User: The target is dihydrofolate reductase from Bacillota, the enzyme that reduces dihydrofolate to tetrahydrofolate. Where does this 72-residue minibinder sit on it?

Target: MKAIVAVNRKWSIGKDGKLLYSLPGDMRFFRETTRNKTVIMGRKTLDSFPEGKPLKNRVNIVISRGNDDRDVIWVRTPADAVKASSDYADTFLIGGSCIYEQLIDFCDEAYVTMIEDNFEGDSFFPNLDERENWELSEKSDAFCENGLTYRFCKYKNNHPKEL

Starting design: QRKTVNEVYREVAKGVDFDNMSDKDIEAYIKRMKKAVKKNLKSKEDKNQMKRILYMQFEDLSEEAEKLIEEI

In silico complex, binder last:
Amino acid sequence: MKAIVAVNRKWSIGKDGKLLYSLPGDMRFFRETTRNKTVIMGRKTLDSFPEGKPLKNRVNIVISRGNDDRDVIWVRTPADAVKASSDYADTFLIGGSCIYEQLIDFCDEAYVTMIEDNFEGDSFFPNLDERENWELSEKSDAFCENGLTYRFCKYKNNHPKEL
Amino acid sequence: QRKTVNEVYREVAKGVDFDNMSDKDIEAYIKRMKKAVKKNLKSKEDKNQMKRILYMQFEDLSEEAEKLIEEI
């Protein structure tokens, strides 16, 4: 299981229920990386998609205490999401912050787009530079879009948790 | 009368068949969205949310389509 996220230097992902950044190269990376894969998300993340619809060409697993008739795999707990994902080859955590915090240590890798900006939001991804067992393993060349410099980073977890 | 991002989205997206669009159809749709955003959305945050919606809505975007989104 892997995580995919865009953060800034404060490890912020959002504010007031909205994502901080909209970078073409990062959005393209997200689409290409997760296409035909499995994604795990919270209900709030699903609700943030256009028309509240699941991502096409992906198996969508949504963690929620209640479900509805949307065409996704509903699970009630983070542990059940991990269990359900075992039927699929590649699984990505896609948010939000609560889901990342609960499941990050079950991931063996994290794809982290690091944006050179210091705005402090109210929603965060765990700081992998300060987290036990996590280390930066790859770092791309810099890209610049909309006056923001960013890099695609990969972090490796040397001791992934198991259920 | 200020509209929400979702209200603006629904007005432009009504009746669109997203599964059968050429690159030119996508570009035309984004131009309509850009016009509606200019008329109805004022804040940078709302404009950024519309841009994210557009990037999420399409699996492939031409360079011209991405340029049009970034003009929002």

Model: It covers a site built from loops and helices. The target offers nonpolar side chains at L19, P24, M27, F49 and P50, along with positive charges at K18, R28, R31, R35, K56 and R58. The binder meets them mainly with helix 3, the following loop and helix 4. The structures and binding effects described here are all computed, not measured. Each design is compared with its parent, the best design up to that point.

User: What does N48I do in the binder's helix 3?

Model: It comes out ahead in the prediction and becomes the parent. N48 only grazes target S22, whereas I48 rests against target Y21. Binder Q49 also gains contact with target K18, and binder R52 hydrogen-bonds to the backbone of target Y21. A branched nonpolar side chain probably fits this loop better than a small amide.

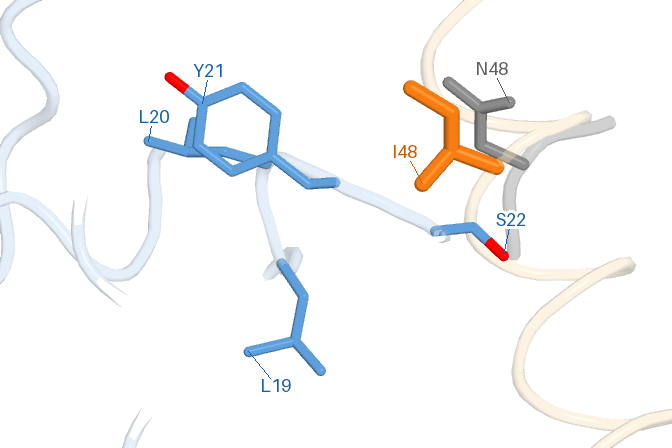
N48I, with the old side chain in gray, the new one in orange, and target L19, L20, Y21 and S22 in blue. These views use one predicted model apiece and draw its polar contacts as dashes; some don't hold up in repeat predictions, and the text doesn't count them.

User: And I48K at the same position?

Model: It is predicted to be strongly deleterious, so I48 stays. The binder cannot be placed reliably on the target, leaving no new contacts to compare. Putting a charge where isoleucine meets target Y21 may be the cause.

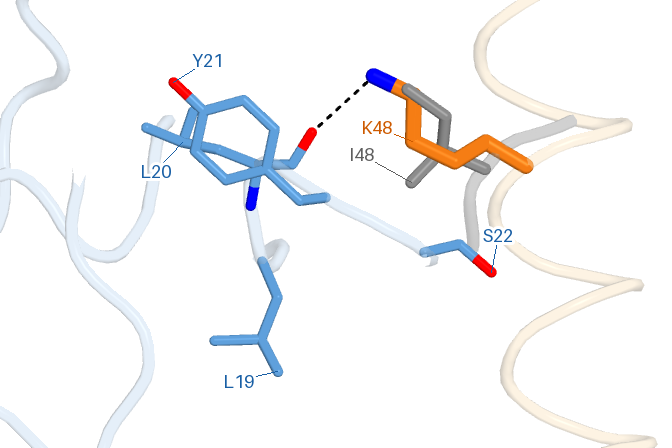
I48K beside target L19, L20, Y21 and S22.

User: How does R52F, one turn along helix 3, fare?

Model: This design is more likely to bind, by the model, and is the new parent. R52 lies against target L19, S22 and M27 and hydrogen-bonds to the Y21 backbone. F52 gives up that bond and S22, keeps L19 and M27, and reaches F49. Binder I48 also picks up target L19 and S22. The ring seems better suited to this hydrophobic cluster than a charged group.

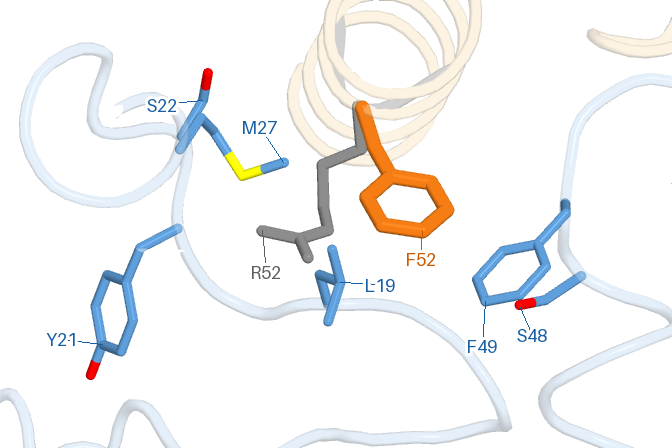
R52F among target L19, Y21, S22, M27, S48 and F49.

User: What about E45G, earlier in that helix?

Model: It comes out behind in the prediction and is dropped. Both residues merely brush target K18, though binder I48 loses its contact with target S22. Glycine's flexibility may weaken the helix, a cost that needs no direct contact.

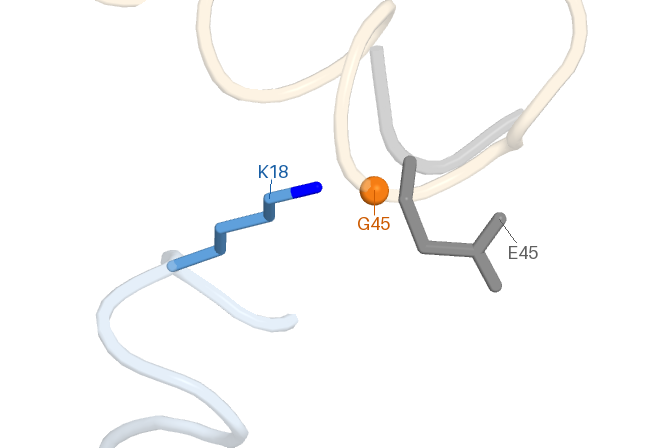
E45G near target K18.

User: What happens with Y55E, also in helix 3?

Model: It is predicted to destabilize the complex greatly, and Y55 is retained. Tyrosine covers target P24 and M27. Glutamate keeps M27 and the bond from its own backbone to target R31, even adding a salt bridge to R31, but it loses P24. Binder E66 also stops packing against target R28. The new charge pair apparently cannot replace the ring's nonpolar surface.

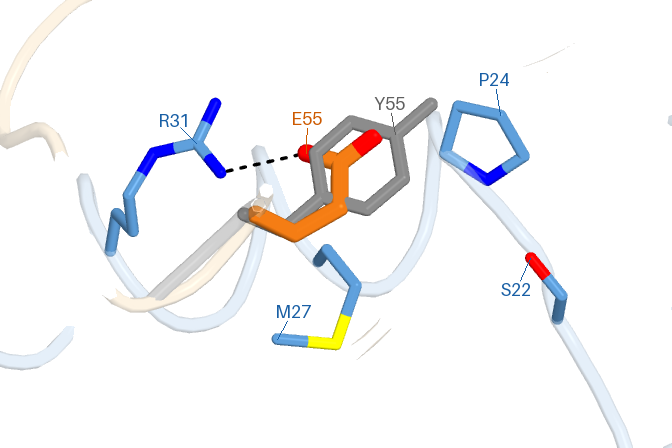
Y55E with target S22, P24, M27 and R31.

User: And D60P, in the loop after helix 3?

Model: The design is far less likely to bind, by the model, so the parent stands. D60 forms a salt bridge with target R35, while proline makes no lasting contact. Binder M56 loses target M27 and P50, although binder Q49 gains a hydrogen bond to the backbone of target S48. Proline's rigid backbone may distort the loop and shift the adjoining helix.

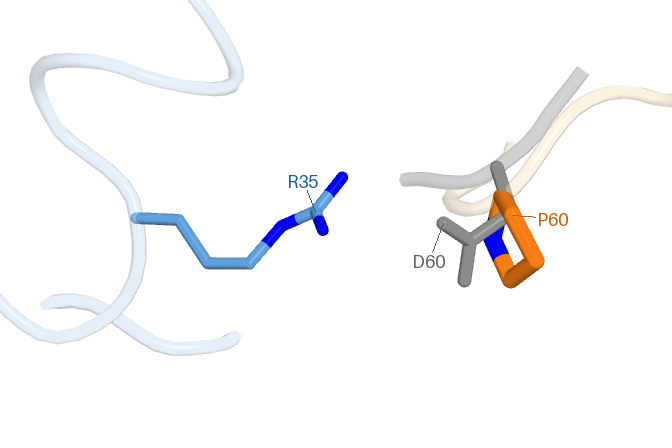
D60P near target R35.

User: Back in helix 3, what does K51Q do?

Model: It falls far behind in the prediction and is set aside. K51 lies against target S22, and glutamine hydrogen-bonds to it instead. Meanwhile binder Y9 loses its hydrogen bond to target E51, and binder M56 loses target M27 and P50. Those distant losses may outweigh the local bond.

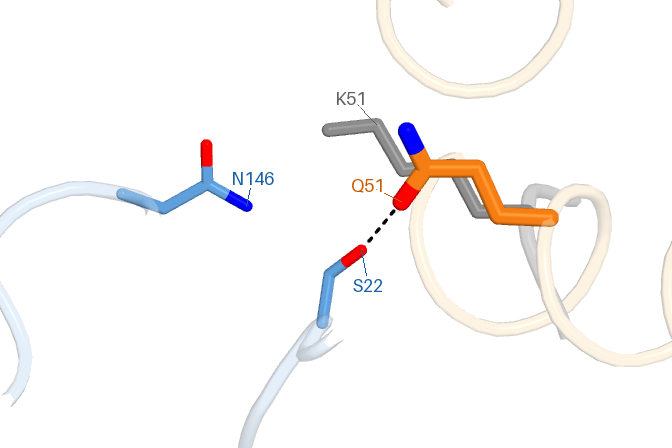
K51Q with target S22 and N146.

User: What about D60L in the loop?

Model: It is predicted to be neutral, and the parent keeps D60. Leucine only skims target R35, so the salt bridge appears dispensable. That suggests the cost of D60P comes from proline itself more than from the missing charge.

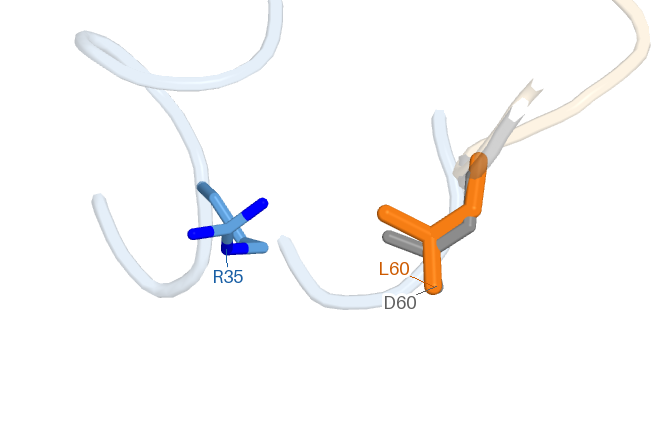
D60L beside target R35.

User: How does F52L in helix 3 compare?

Model: It comes out about level in the prediction, and F52 stays. Leucine holds target L19 and M27 and trades F49 for S22. Binder D46 loses its salt bridge to target K18, and binder I48 loses target L19 and S22, with no clear net cost. Since leucine matches phenylalanine, which beats arginine, hydrophobicity probably matters more here than aromaticity.

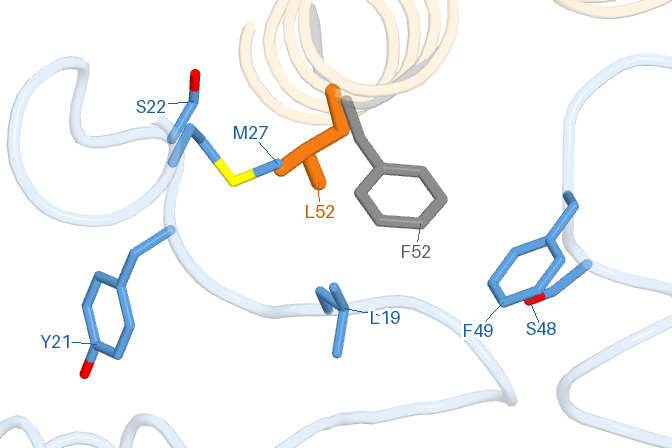
F52L among target L19, Y21, S22, M27, S48 and F49.

User: And I48R in the same helix?

Model: That edit is predicted to be deleterious and is not kept. In this parent, I48 nestles against target L19, L20, Y21 and S22. Arginine still lies along the last three and hydrogen-bonds to the backbones of L19 and L20. Those bonds may explain a milder penalty than lysine's, but both results suggest a preference for a nonpolar side chain.

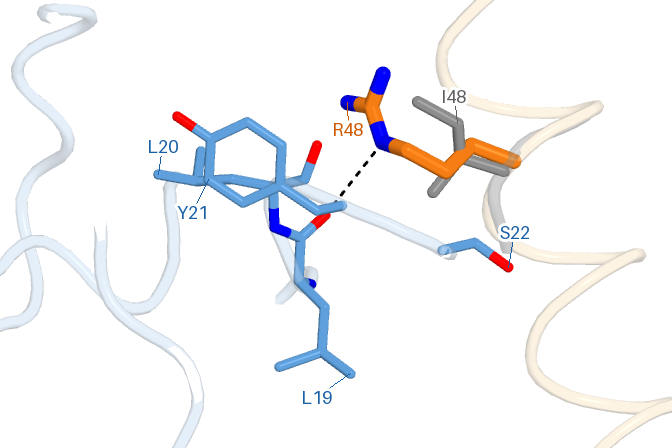
I48R beside target L19, L20, Y21 and S22.

User: Moving to helix 4, what does E70W do?

Model: By the model, it makes the design much less likely to bind, so E70 remains. Glutamate touches target P24 and hydrogen-bonds to N146. Tryptophan spreads over target S22, L23, P24 and M27 without that bond. Binder Y55 shifts from target P24 toward R28 and R31, and the backbone of binder F58 gains a bond to R31. Binder K51 loses target S22, and binder Y9 its bond to target E51. The bulky ring seems to displace its neighbors.

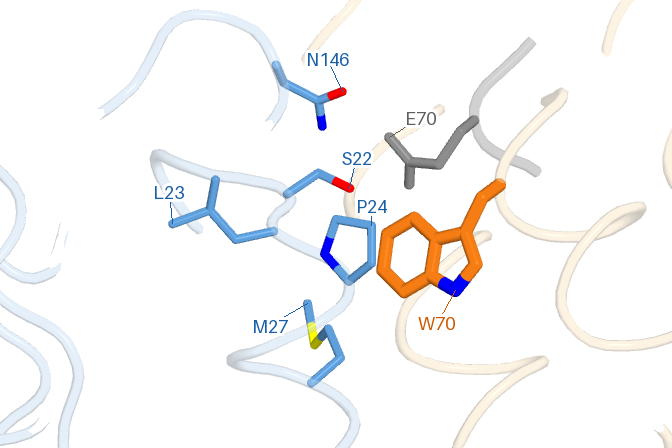
E70W with target S22, L23, P24, M27 and N146.

User: What about E59W in the loop before it?

Model: It is predicted to destabilize the complex severely, and the parent is unchanged. E59 forms salt bridges with both target R35 and R58. Tryptophan leans on target R35 and N57 and bonds to R35 through its backbone, but pairs with neither charge. Binder M56 also loses target P50. This arginine pair probably needs an acidic partner.

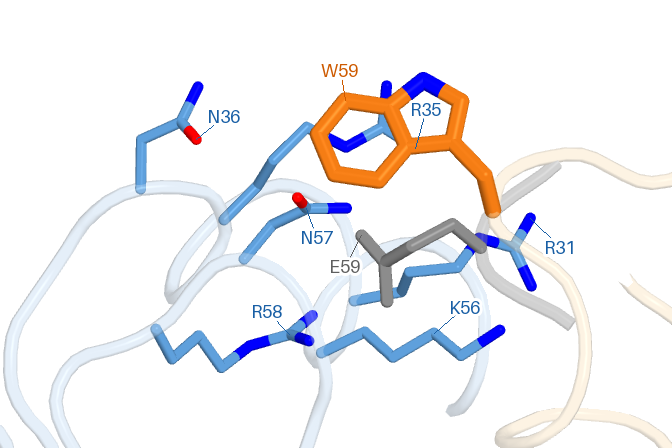
E59W near target R31, R35, N36, K56, N57 and R58.

User: How does I53M in helix 3 fare?

Model: It is predicted to stabilize the complex substantially and is carried forward. Both side chains rest on target P50. Binder Q49 gains a hydrogen bond to the backbone of target S48, while binder Y9 loses its bond to target E51 and binder M56 loses target M27. Flexible, unbranched methionine may let the helix settle better, but the contacts alone do not explain so large a gain.

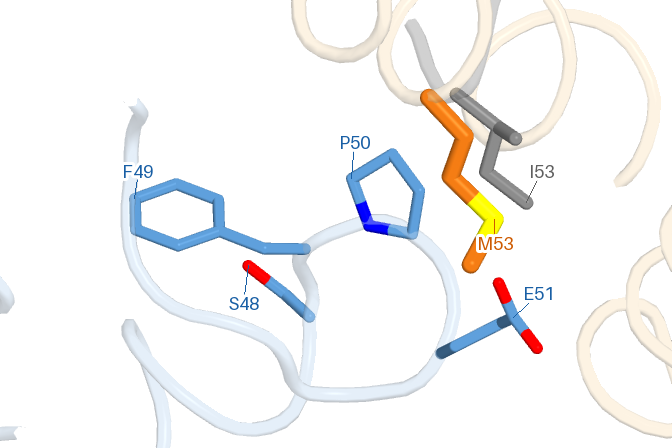
I53M with target S48, F49, P50 and E51.

User: And E70D in helix 4?

Model: It comes out far behind in the prediction, leaving E70 in place. Both acids touch target P24 and hydrogen-bond to N146, so the contacts do not account for the drop. The shorter side chain may reach those partners with poorer geometry.

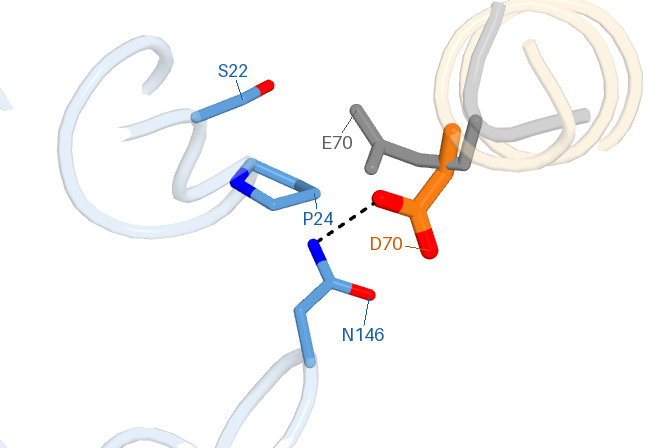
E70D near target S22, P24 and N146.

User: What does E66W do in that helix?

Model: The design is about as likely to bind as its parent, by the model, and E66 stays. Glutamate forms salt bridges with target R28 and R31, whereas tryptophan lies across target P24, M27, R28 and R31. Binder M56 and the backbones of F58 and E59 gain contacts with target R31, while binder Y9 and Y55 lose target E51 and P24, respectively. The added packing seems roughly to offset the losses.

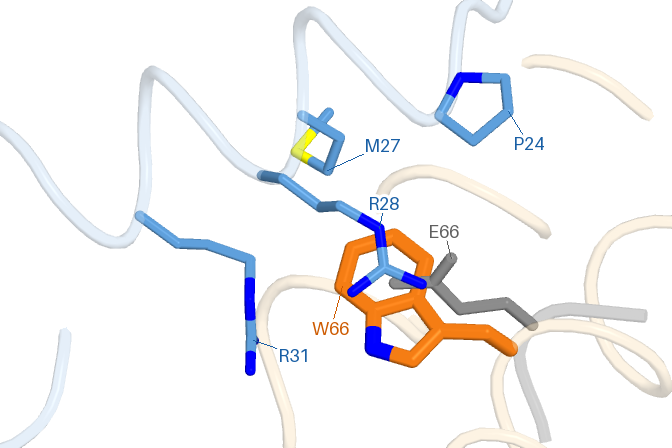
E66W with target P24, M27, R28 and R31.

User: What about Q49S in helix 3?

Model: It is predicted to be highly deleterious and is discarded. Q49 hydrogen-bonds to the backbone of target S48, while serine only brushes target K18. It is probably too short to span the gap.

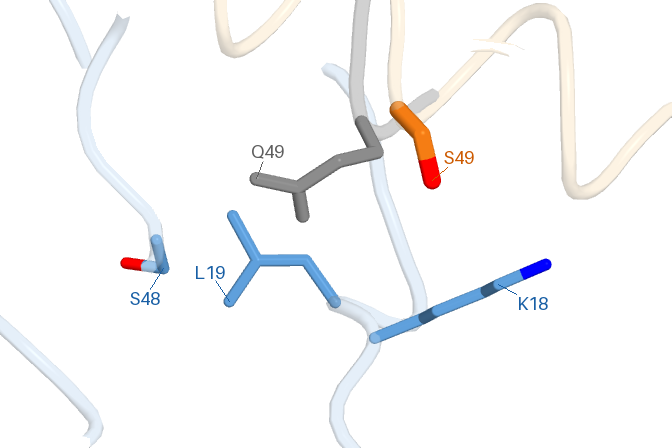
Q49S near target K18, L19 and S48.

User: Which design is best overall?

Model: The one combining N48I, R52F and I53M. It comes out far ahead of the start in the prediction, with a confidently modelled interface.

Final design: QRKTVNEVYREVAKGVDFDNMSDKDIEAYIKRMKKAVKKNLKSKEDKIQMKFMLYMQFEDLSEEAEKLIEEI

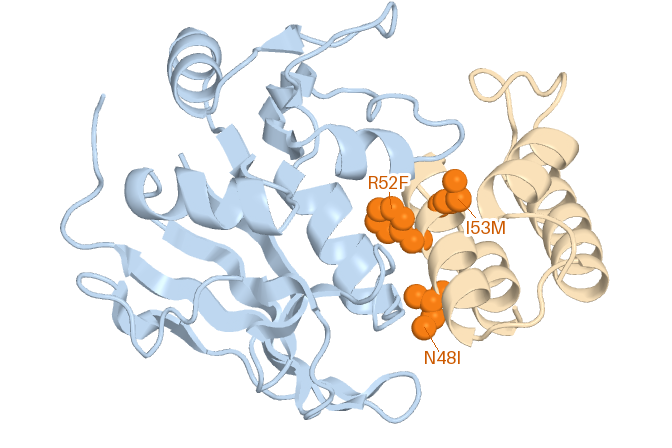
The final complex, with the target in pale blue, the binder in pale orange, and side chains that differ from the start as orange spheres.

User: So what does this target want from a binder?

Model: The predictions favor a largely hydrophobic face on helix 3. That means isoleucine at binder position 48 against the target's L19 to S22 loop, phenylalanine or leucine at 52 against target L19 and M27, methionine at 53 on target P50, and tyrosine at 55 over target P24 and M27.

Around that face, they favor long polar side chains: binder Q49 reaching the backbone of target S48, K51 beside target S22, E59 pairing with target R35 and R58, and E70 bonding to target N146. Binder positions 60 and 66 are more permissive, accepting leucine and tryptophan, respectively, without predicted gain.

They disfavor positive charge at binder positions 48 and 52, glutamate at 55, glutamine at 51, shorter side chains at 49 and 70, and tryptophan at 59 or 70. Glycine at 45 and proline at 60 are also best avoided, probably because they disturb the backbone that holds the interface in place.